# Tuning an antibody against a Thermococcus HPr domain-containing protein

The target is an HPr domain-containing protein from Thermococcus.

Target sequence: MKIRKKVVVKNPEGLHARPASELVKALLGVSSEVYIVYKGMKANAKSILNILSLGVDPGAEVEVIVSGEDAEKVIEIVEGILDGEAKK

Starting antibody Fv, numbered sequentially along each chain: VH: EVQLVESGGGLVQPGGSLRLSCAASGFTEDIYDNHWVRQSPGKGLEWVARIFGYAGTTRYADSVKGRFTISADTSKNTAYLQMNSLRAEDTAIYYCSRTPLKELPLREYWGQGTLVTVSS VL: DIQMTQSPILLSASVGDRVTITCRASQDVDYLLAWYQQRTNGSPRLLIYSANKLESGVPSRFSGSRSGTDFTLTISSLQPEDEADYYCQQRVEFPYTFGAGTKVEIK

The two are predicted to dock like this:
Amino acid sequence: MKIRKKVVVKNPEGLHARPASELVKALLGVSSEVYIVYKGMKANAKSILNILSLGVDPGAEVEVIVSGEDAEKVIEIVEGILDGEAKK
Amino acid sequence: EVQLVESGGGLVQPGGSLRLSCAASGFTEDIYDNHWVRQSPGKGLEWVARIFGYAGTTRYADSVKGRFTISADTSKNTAYLQMNSLRAEDTAIYYCSRTPLKELPLREYWGQGTLVTVSS
Amino acid sequence: DIQMTQSPILLSASVGDRVTITCRASQDVDYLLAWYQQRTNGSPRLLIYSANKLESGVPSRFSGSRSGTDFTLTISSLQPEDEADYYCQQRVEFPYTFGAGTKVEIK
Repeated sequence: MKIRKKVVVKNPEGLHARPASELVKALLGVSSEVYIVYKGMKANAKSILNILSLGVDPGAEVEVIVSGEDAEKVIEIVEGILDGEAKK
Repeated sequence: EVQLVESGGGLVQPGGSLRLSCAASGFTEDIYDNHWVRQSPGKGLEWVARIFGYAGTTRYADSVKGRFTISADTSKNTAYLQMNSLRAEDTAIYYCSRTPLKELPLREYWGQGTLVTVSS
Repeated sequence: DIQMTQSPILLSASVGDRVTITCRASQDVDYLLAWYQQRTNGSPRLLIYSANKLESGVPSRFSGSRSGTDFTLTISSLQPEDEADYYCQQRVEFPYTFGAGTKVEIK
């Protein structure tokens, strides 16, 4: 199953070194394919270098694309990391 | 033996405060969602709040934003809902639910609920 | 907020009947739709997630489908223990809104 979801990056630091590292760590062992699309660029969310190359600013909207049996759960992980509303 | 047990419900006056607890046992995963959902005769099922246990990020329904705070204590395996400035319309059965996000097969766990009555 | 409209509100059927409940979303929710069962005095129980995937331990007589913004829960052969309230919920955007519910009665 392939699911797409638009997510606003609410983290005030955007999707750079620390949030990107947390995302890669959270996706360890996930079998689904996970991509983040921003401004026509597509990054493998399991690759910290791919994520960083997107240059996602705070408040930006990205598209999360997940393919696999656990797609809805994986989208929840990604959104949880990108959501900076509570910071903790 | 996976369990979620809500507690802390009761009778409270309008404007009062109450803290609900959701004690989890039997869970081994550290990446999960915890939700609070309430149910009342007038409004049916209403999603209230979510905490993403791994990063601690939160979301709230507009009707409770600024008044309720969801939190988690990972050392006690317990989620909380701090409810302040309570109103009559907050009267409901409050359920917690937890979804381990990396465990297969998918399981969504629910507690038995705890009743909150705000006297009008 | 996304509104979820369920129909029918009340459904009476006999054991063995095929039962169909519908839920319409006010905007696109992709496949991010769940179905819940709630028996009298019970907590909500997840039946279907991602519109058509059975949660672990849910009987195979339950199934879900999607056509655009219209979603269907089907019970292929109604059993006595299926007497309950049924709710849909969208999970595409916060707040995760529920339908008003469908009561299924055994006659």

All structures and binding outcomes here are computed predictions, not measurements.

## Round 1

Does light Ser50Arg + Tyr96Leu weaken or strengthen the antibody's grip?

Result: It greatly weakens the predicted grip, so the starting design remains the reference, the best design so far.

Light Ser50, in CDR-L2, rests against target Met1 and hydrogen-bonds to target Glu72, whereas arginine lies against target Ile3. In CDR-L3, leucine loses light Tyr96's hydrogen bond to target Glu76. The antibody shifts, and heavy Arg50 loses its salt bridge to target Asp83. Arginine may be too bulky here, but neither change is tested alone.

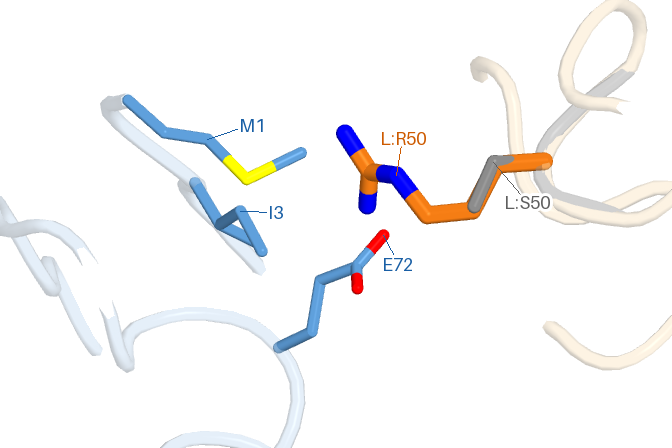
Light Ser50Arg near target Met1, Ile3 and Glu72, with the old binder laid onto the new pose (old side chain gray, new orange, target blue). Each close-up shows one of several predicted models, with close polar atoms joined by dashes; the text goes by what most predictions agree on, which may be fewer bonds.

## Round 2

Is heavy Gly56Ile + light Arg91Gln + light Val92Leu a poorer binder than the reference?

Result: Yes, it is predicted to be far poorer.

In the reference, light Arg91 forms a salt bridge with target Glu72, and the backbones of light Arg91 and Val92 hydrogen-bond to target Lys5. Heavy Gly56 makes no lasting contact. Neutral glutamine cannot keep the salt bridge, a plausible cost, though the variant cannot be placed reliably enough to check.

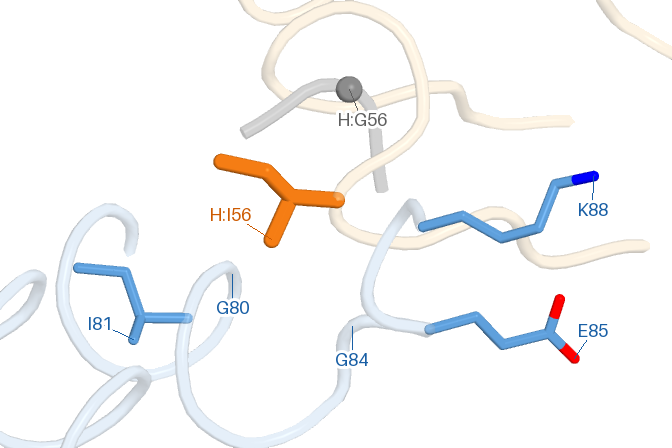
Heavy Gly56Ile with target Gly80, Ile81, Gly84 and Glu85.

## Round 3

Which better describes heavy Arg50Gly + light Val92Ser + light Phe94Asn: stronger than the reference, or weaker?

Result: Much weaker, as modelled.

Glycine removes the CDR-H2 side chain that pairs with target Asp83. Light Val92 binds through its backbone and light Phe94 only grazes target Glu79, so the lost salt bridge is the likeliest cause. With no dependable pose, that remains an inference.

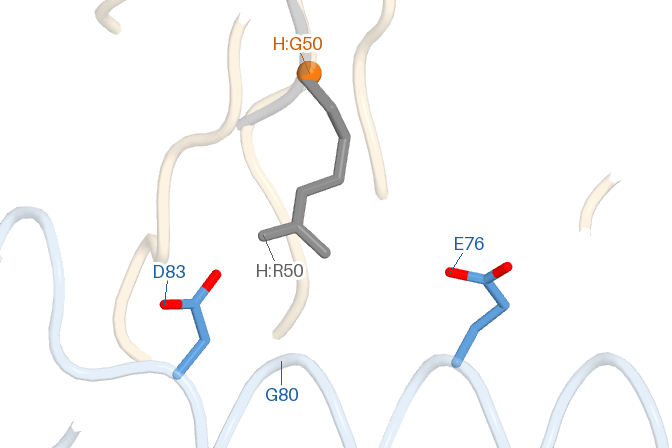
Heavy Arg50Gly, laid onto the earlier pose, with target Glu76, Gly80 and Asp83.

## Round 4

Does heavy Phe52Met + light Leu32Asn loosen or tighten the grip?

Result: It loosens the predicted grip severely.

Heavy Phe52, in CDR-H2, covers Ile77, Gly80 and Ile81 on a target helix. Light Leu32, in CDR-L1, sits against target Ile3 and Glu72. Flexible methionine and polar asparagine may both fit these surfaces less well, although the variant's position is too uncertain to tell.

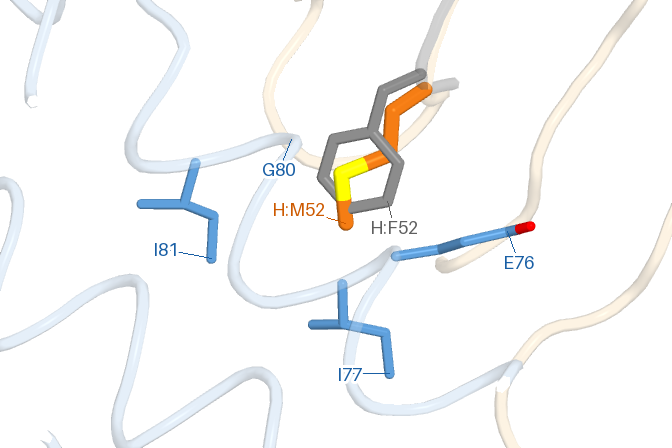
Heavy Phe52Met with target Ile77, Gly80 and Ile81.

## Round 5

Is heavy Thr57Ala + Leu106Tyr a poorer binder than the reference?

Result: No, it is predicted to bind better, and both changes enter the reference.

Heavy Ala57 still touches target Asp83 but gives up threonine's contact with target Gly84 and its hydrogen bond to the target Gly80 backbone. In CDR-H3, heavy Tyr106 lies against target Lys73, as leucine does. A ring may cover more of the lysine, but the contacts do not clearly explain the gain.

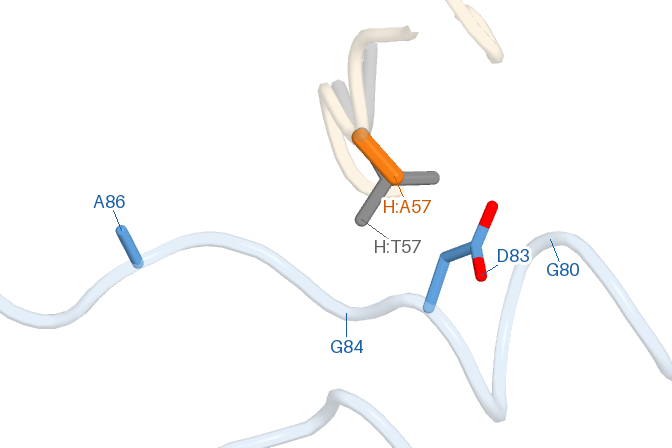
Heavy Thr57Ala with target Gly80, Asp83 and Gly84.

## Round 6

Is heavy Arg59Met + Leu101Lys stronger or weaker than the reference?

Result: Weaker, according to the prediction.

Methionine removes heavy Arg59's like-charge encounter with target Lys10, but also its salt bridge to target Asp83. Heavy Leu101, in CDR-H3, nestles among target Lys73, Glu76 and Ile77. Lysine keeps the Ile77 contact and pairs with Glu76 but leaves Lys73, while light Tyr96 loses its hydrogen bond. The new salt bridge apparently does not repay these losses.

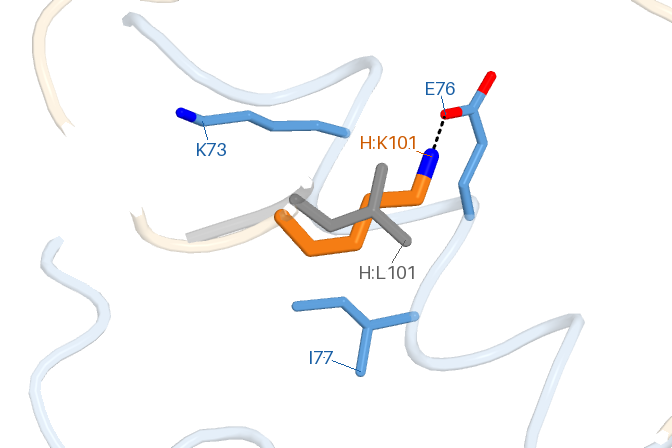
Heavy Leu101Lys with target Lys73, Glu76 and Ile77.

## Round 7

Does heavy Phe52His weaken or strengthen the grip?

Result: It weakens the modelled grip.

Histidine keeps phenylalanine's contact with target Gly80 but loses target Ile77 and Ile81. Heavy Ile31 also parts from Ile77, and new contacts elsewhere do not compensate. This isolated change suggests that the patch prefers a hydrophobic ring to a smaller, polar one.

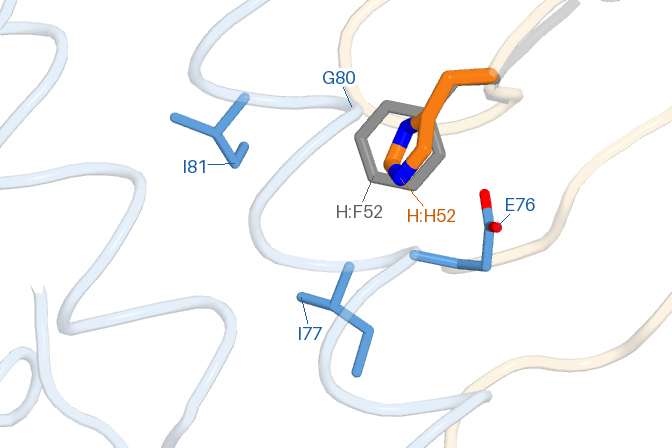
Heavy Phe52His with target Ile77, Gly80 and Ile81.

## Round 8

Is heavy Ile31Val a poorer binder than the reference?

Result: No, predicted binding is equivalent, and the reference keeps isoleucine.

The shorter CDR-H1 side chain still reaches target Ile77 but loses target Ala26. Heavy Tyr54 picks up contact with that alanine, which may offset the loss.

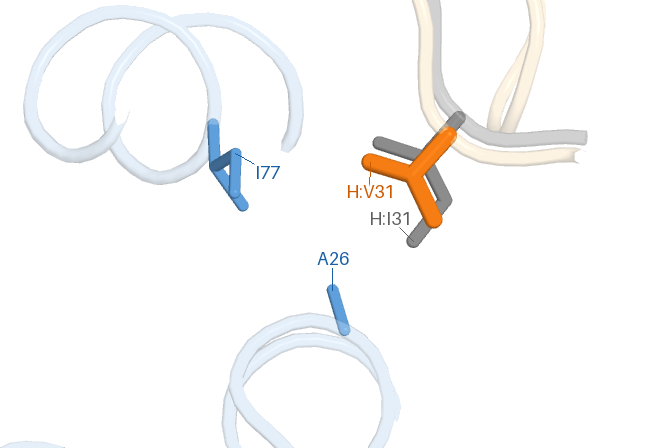
Heavy Ile31Val with target Ala26 and Ile77.

## Round 9

Which better describes light Tyr96Phe: a stronger binder or a weaker one?

Result: Neither; it is expected to bind about equally, and tyrosine stays.

Removing the hydroxyl ends the hydrogen bond to target Glu76 and leaves no stable contact, so that bond seems dispensable. The drop in round 1 therefore more likely reflects light Ser50Arg, the loss of the ring at light 96, or both.

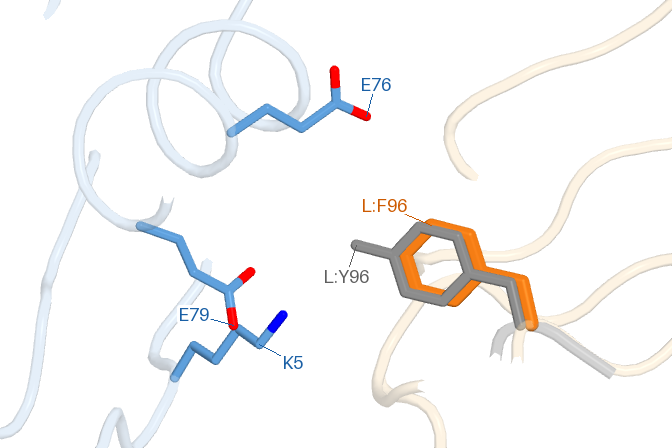
Light Tyr96Phe with target Lys5, Glu76 and Glu79.

## Round 10

Does heavy Tyr54Phe + Leu101Glu loosen or tighten the grip?

Result: It sharply loosens the computed grip.

Phenylalanine retains the ring of heavy Tyr54, which leans on target Ile81. The more drastic change replaces heavy Leu101 with a negative charge beside target Glu76, already close to heavy Asp33. Repulsion and lost hydrophobic packing are plausible causes, but no trustworthy pose emerges to confirm them.

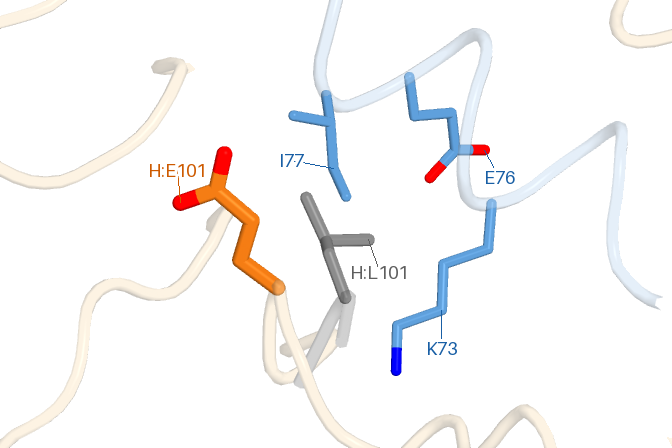
Heavy Leu101Glu with target Lys73, Glu76 and Ile77.

## Round 11

Is heavy Ala55Val a poorer binder than the reference?

Result: No, it is a better predicted binder and becomes the reference.

In CDR-H2, alanine only brushes target Gly80 and Glu85. Valine brushes target Glu22, Gly80, Ile81 and Gly84, so a little more hydrophobic bulk may improve the fit. Heavy Tyr54 also gains contact with target Ala26, though that happens without improvement in rounds 6 and 8.

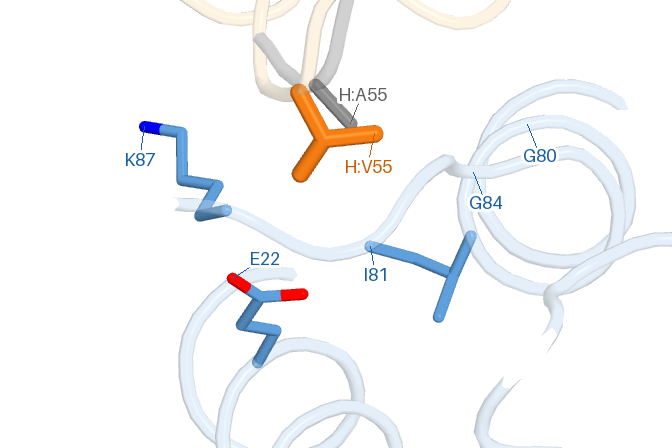
Heavy Ala55Val with target Glu22, Gly80, Ile81 and Gly84.

## Round 12

Is heavy Gly56Arg + light Val92Phe + light Glu93Arg stronger or weaker than the reference?

Result: Stronger in the prediction, and all three changes carry forward.

Where glycine has no lasting contact, heavy Arg56 engages target Glu85 through a salt bridge and a hydrogen bond between backbones. The heavy Thr58 backbone also bonds to Glu85, and heavy Val55 settles against target Glu22 and Ile81.

Light Phe92 keeps the backbone hydrogen bond to target Lys5 and adds packing against it, while light Arg93 only skims that lysine. Either chain could supply the gain.

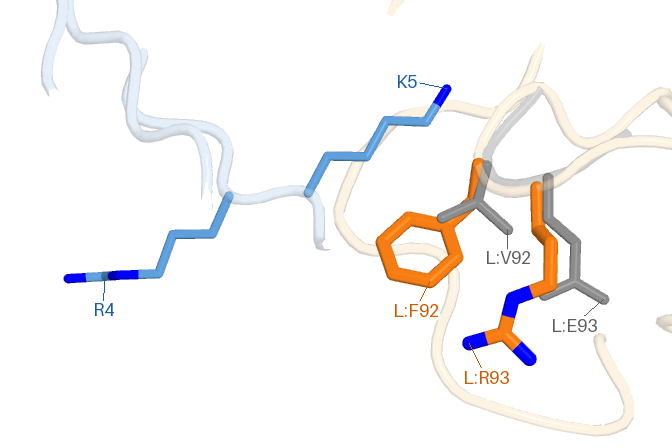
Light Val92Phe + Glu93Arg with target Arg4 and Lys5.

## Round 13

Does heavy Arg56Asn + Arg59Glu + Leu101Trp weaken or strengthen the grip?

Result: It weakens the predicted grip drastically.

The variant removes the arginines paired with target Glu85 and Asp83 and introduces a negative charge near that acidic stretch. Tryptophan may also crowd the target helix where heavy Leu101 fits. Without a reliable pose or separate tests, these causes cannot be told apart.

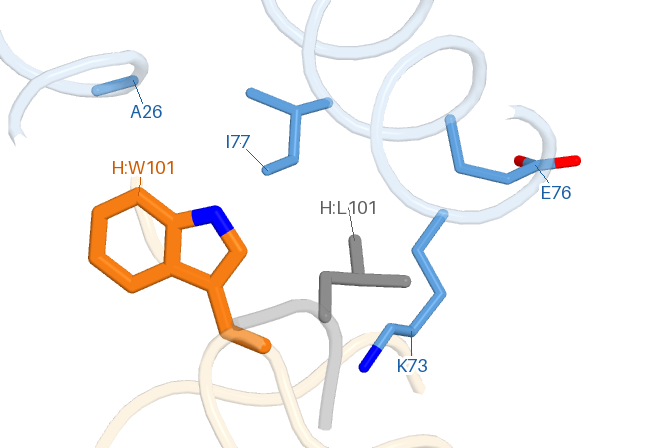
Heavy Leu101Trp, laid onto the earlier pose, with target Lys73, Glu76 and Ile77.

## Round 14

Is heavy Tyr106Phe a poorer binder than the reference?

Result: No, modelled binding is about the same, and the reference is unchanged.

Either ring rests against target Lys73, suggesting that the hydroxyl adds little. Light Asp30 loses its hydrogen bond to the target Arg4 backbone at no evident cost.

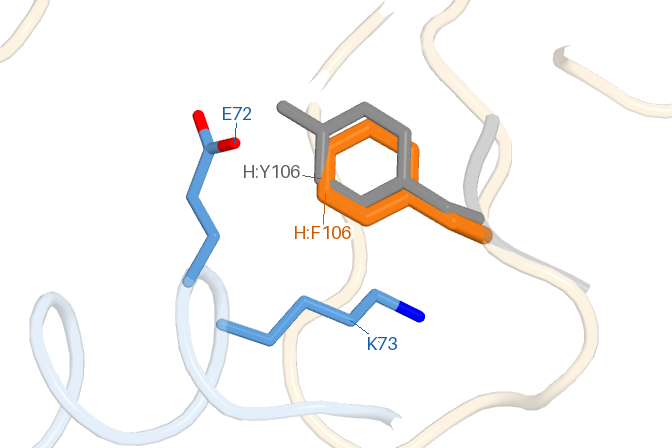
Heavy Tyr106Phe with target Glu72 and Lys73.

## Round 15

Which better describes heavy Phe52Leu + Val55Trp: stronger than the reference, or weaker?

Result: Far weaker, as predicted, so neither change is kept.

Like histidine in round 7, heavy Leu52 touches only target Gly80. Heavy Trp55 spreads over target Ala26, Ile77, Gly80 and Ile81 and makes a backbone hydrogen bond with target Glu85. Meanwhile, heavy Ile31 loses target Ala26 and Ile77, and heavy Tyr54 also loses Ala26. Tryptophan seems to displace its neighbors without making up for phenylalanine.

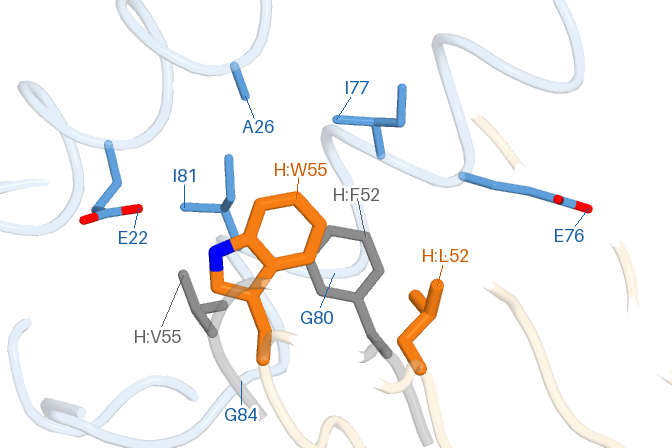
Heavy Phe52Leu + Val55Trp with target Ala26, Ile77, Gly80 and Ile81.

## The final design

The best design comes from round 12 and is predicted to bind far better than the start. It carries heavy Ala55Val + Gly56Arg + Thr57Ala + Leu106Tyr and light Val92Phe + Glu93Arg.

Final sequence: VH: EVQLVESGGGLVQPGGSLRLSCAASGFTEDIYDNHWVRQSPGKGLEWVARIFGYVRATRYADSVKGRFTISADTSKNTAYLQMNSLRAEDTAIYYCSRTPLKELPYREYWGQGTLVTVSS VL: DIQMTQSPILLSASVGDRVTITCRASQDVDYLLAWYQQRTNGSPRLLIYSANKLESGVPSRFSGSRSGTDFTLTISSLQPEDEADYYCQQRFRFPYTFGAGTKVEIK

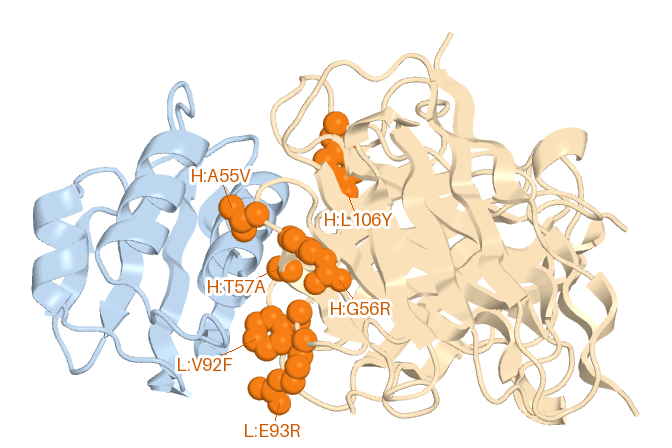
The final complex, with the target pale blue, the antibody pale orange and the changed side chains as orange spheres.

## What this target wants

The predictions favor hydrophobic cover over target Ala26, Ile77, Gly80 and Ile81. Phenylalanine at heavy 52 and valine at heavy 55 have the most direct support, while heavy 31 accepts isoleucine or valine. Nearby, the best designs keep leucine at heavy 101 and an aromatic ring at heavy 106.

Around this patch, they favor arginines facing acidic residues: heavy 50 and 59 at target Asp83, heavy 56 at target Glu85, and light 91 at target Glu72. Light Leu32, Ser50 and Phe92 complete the favored set. These preferences rest on combined changes, so each is less certain.

The hydroxyls of light Tyr96 and heavy Tyr106 appear optional. The predictions argue against replacing heavy Phe52 and, more tentatively, against removing the paired arginines, putting charge or great bulk at heavy 101, or crowding heavy 55 and light 50.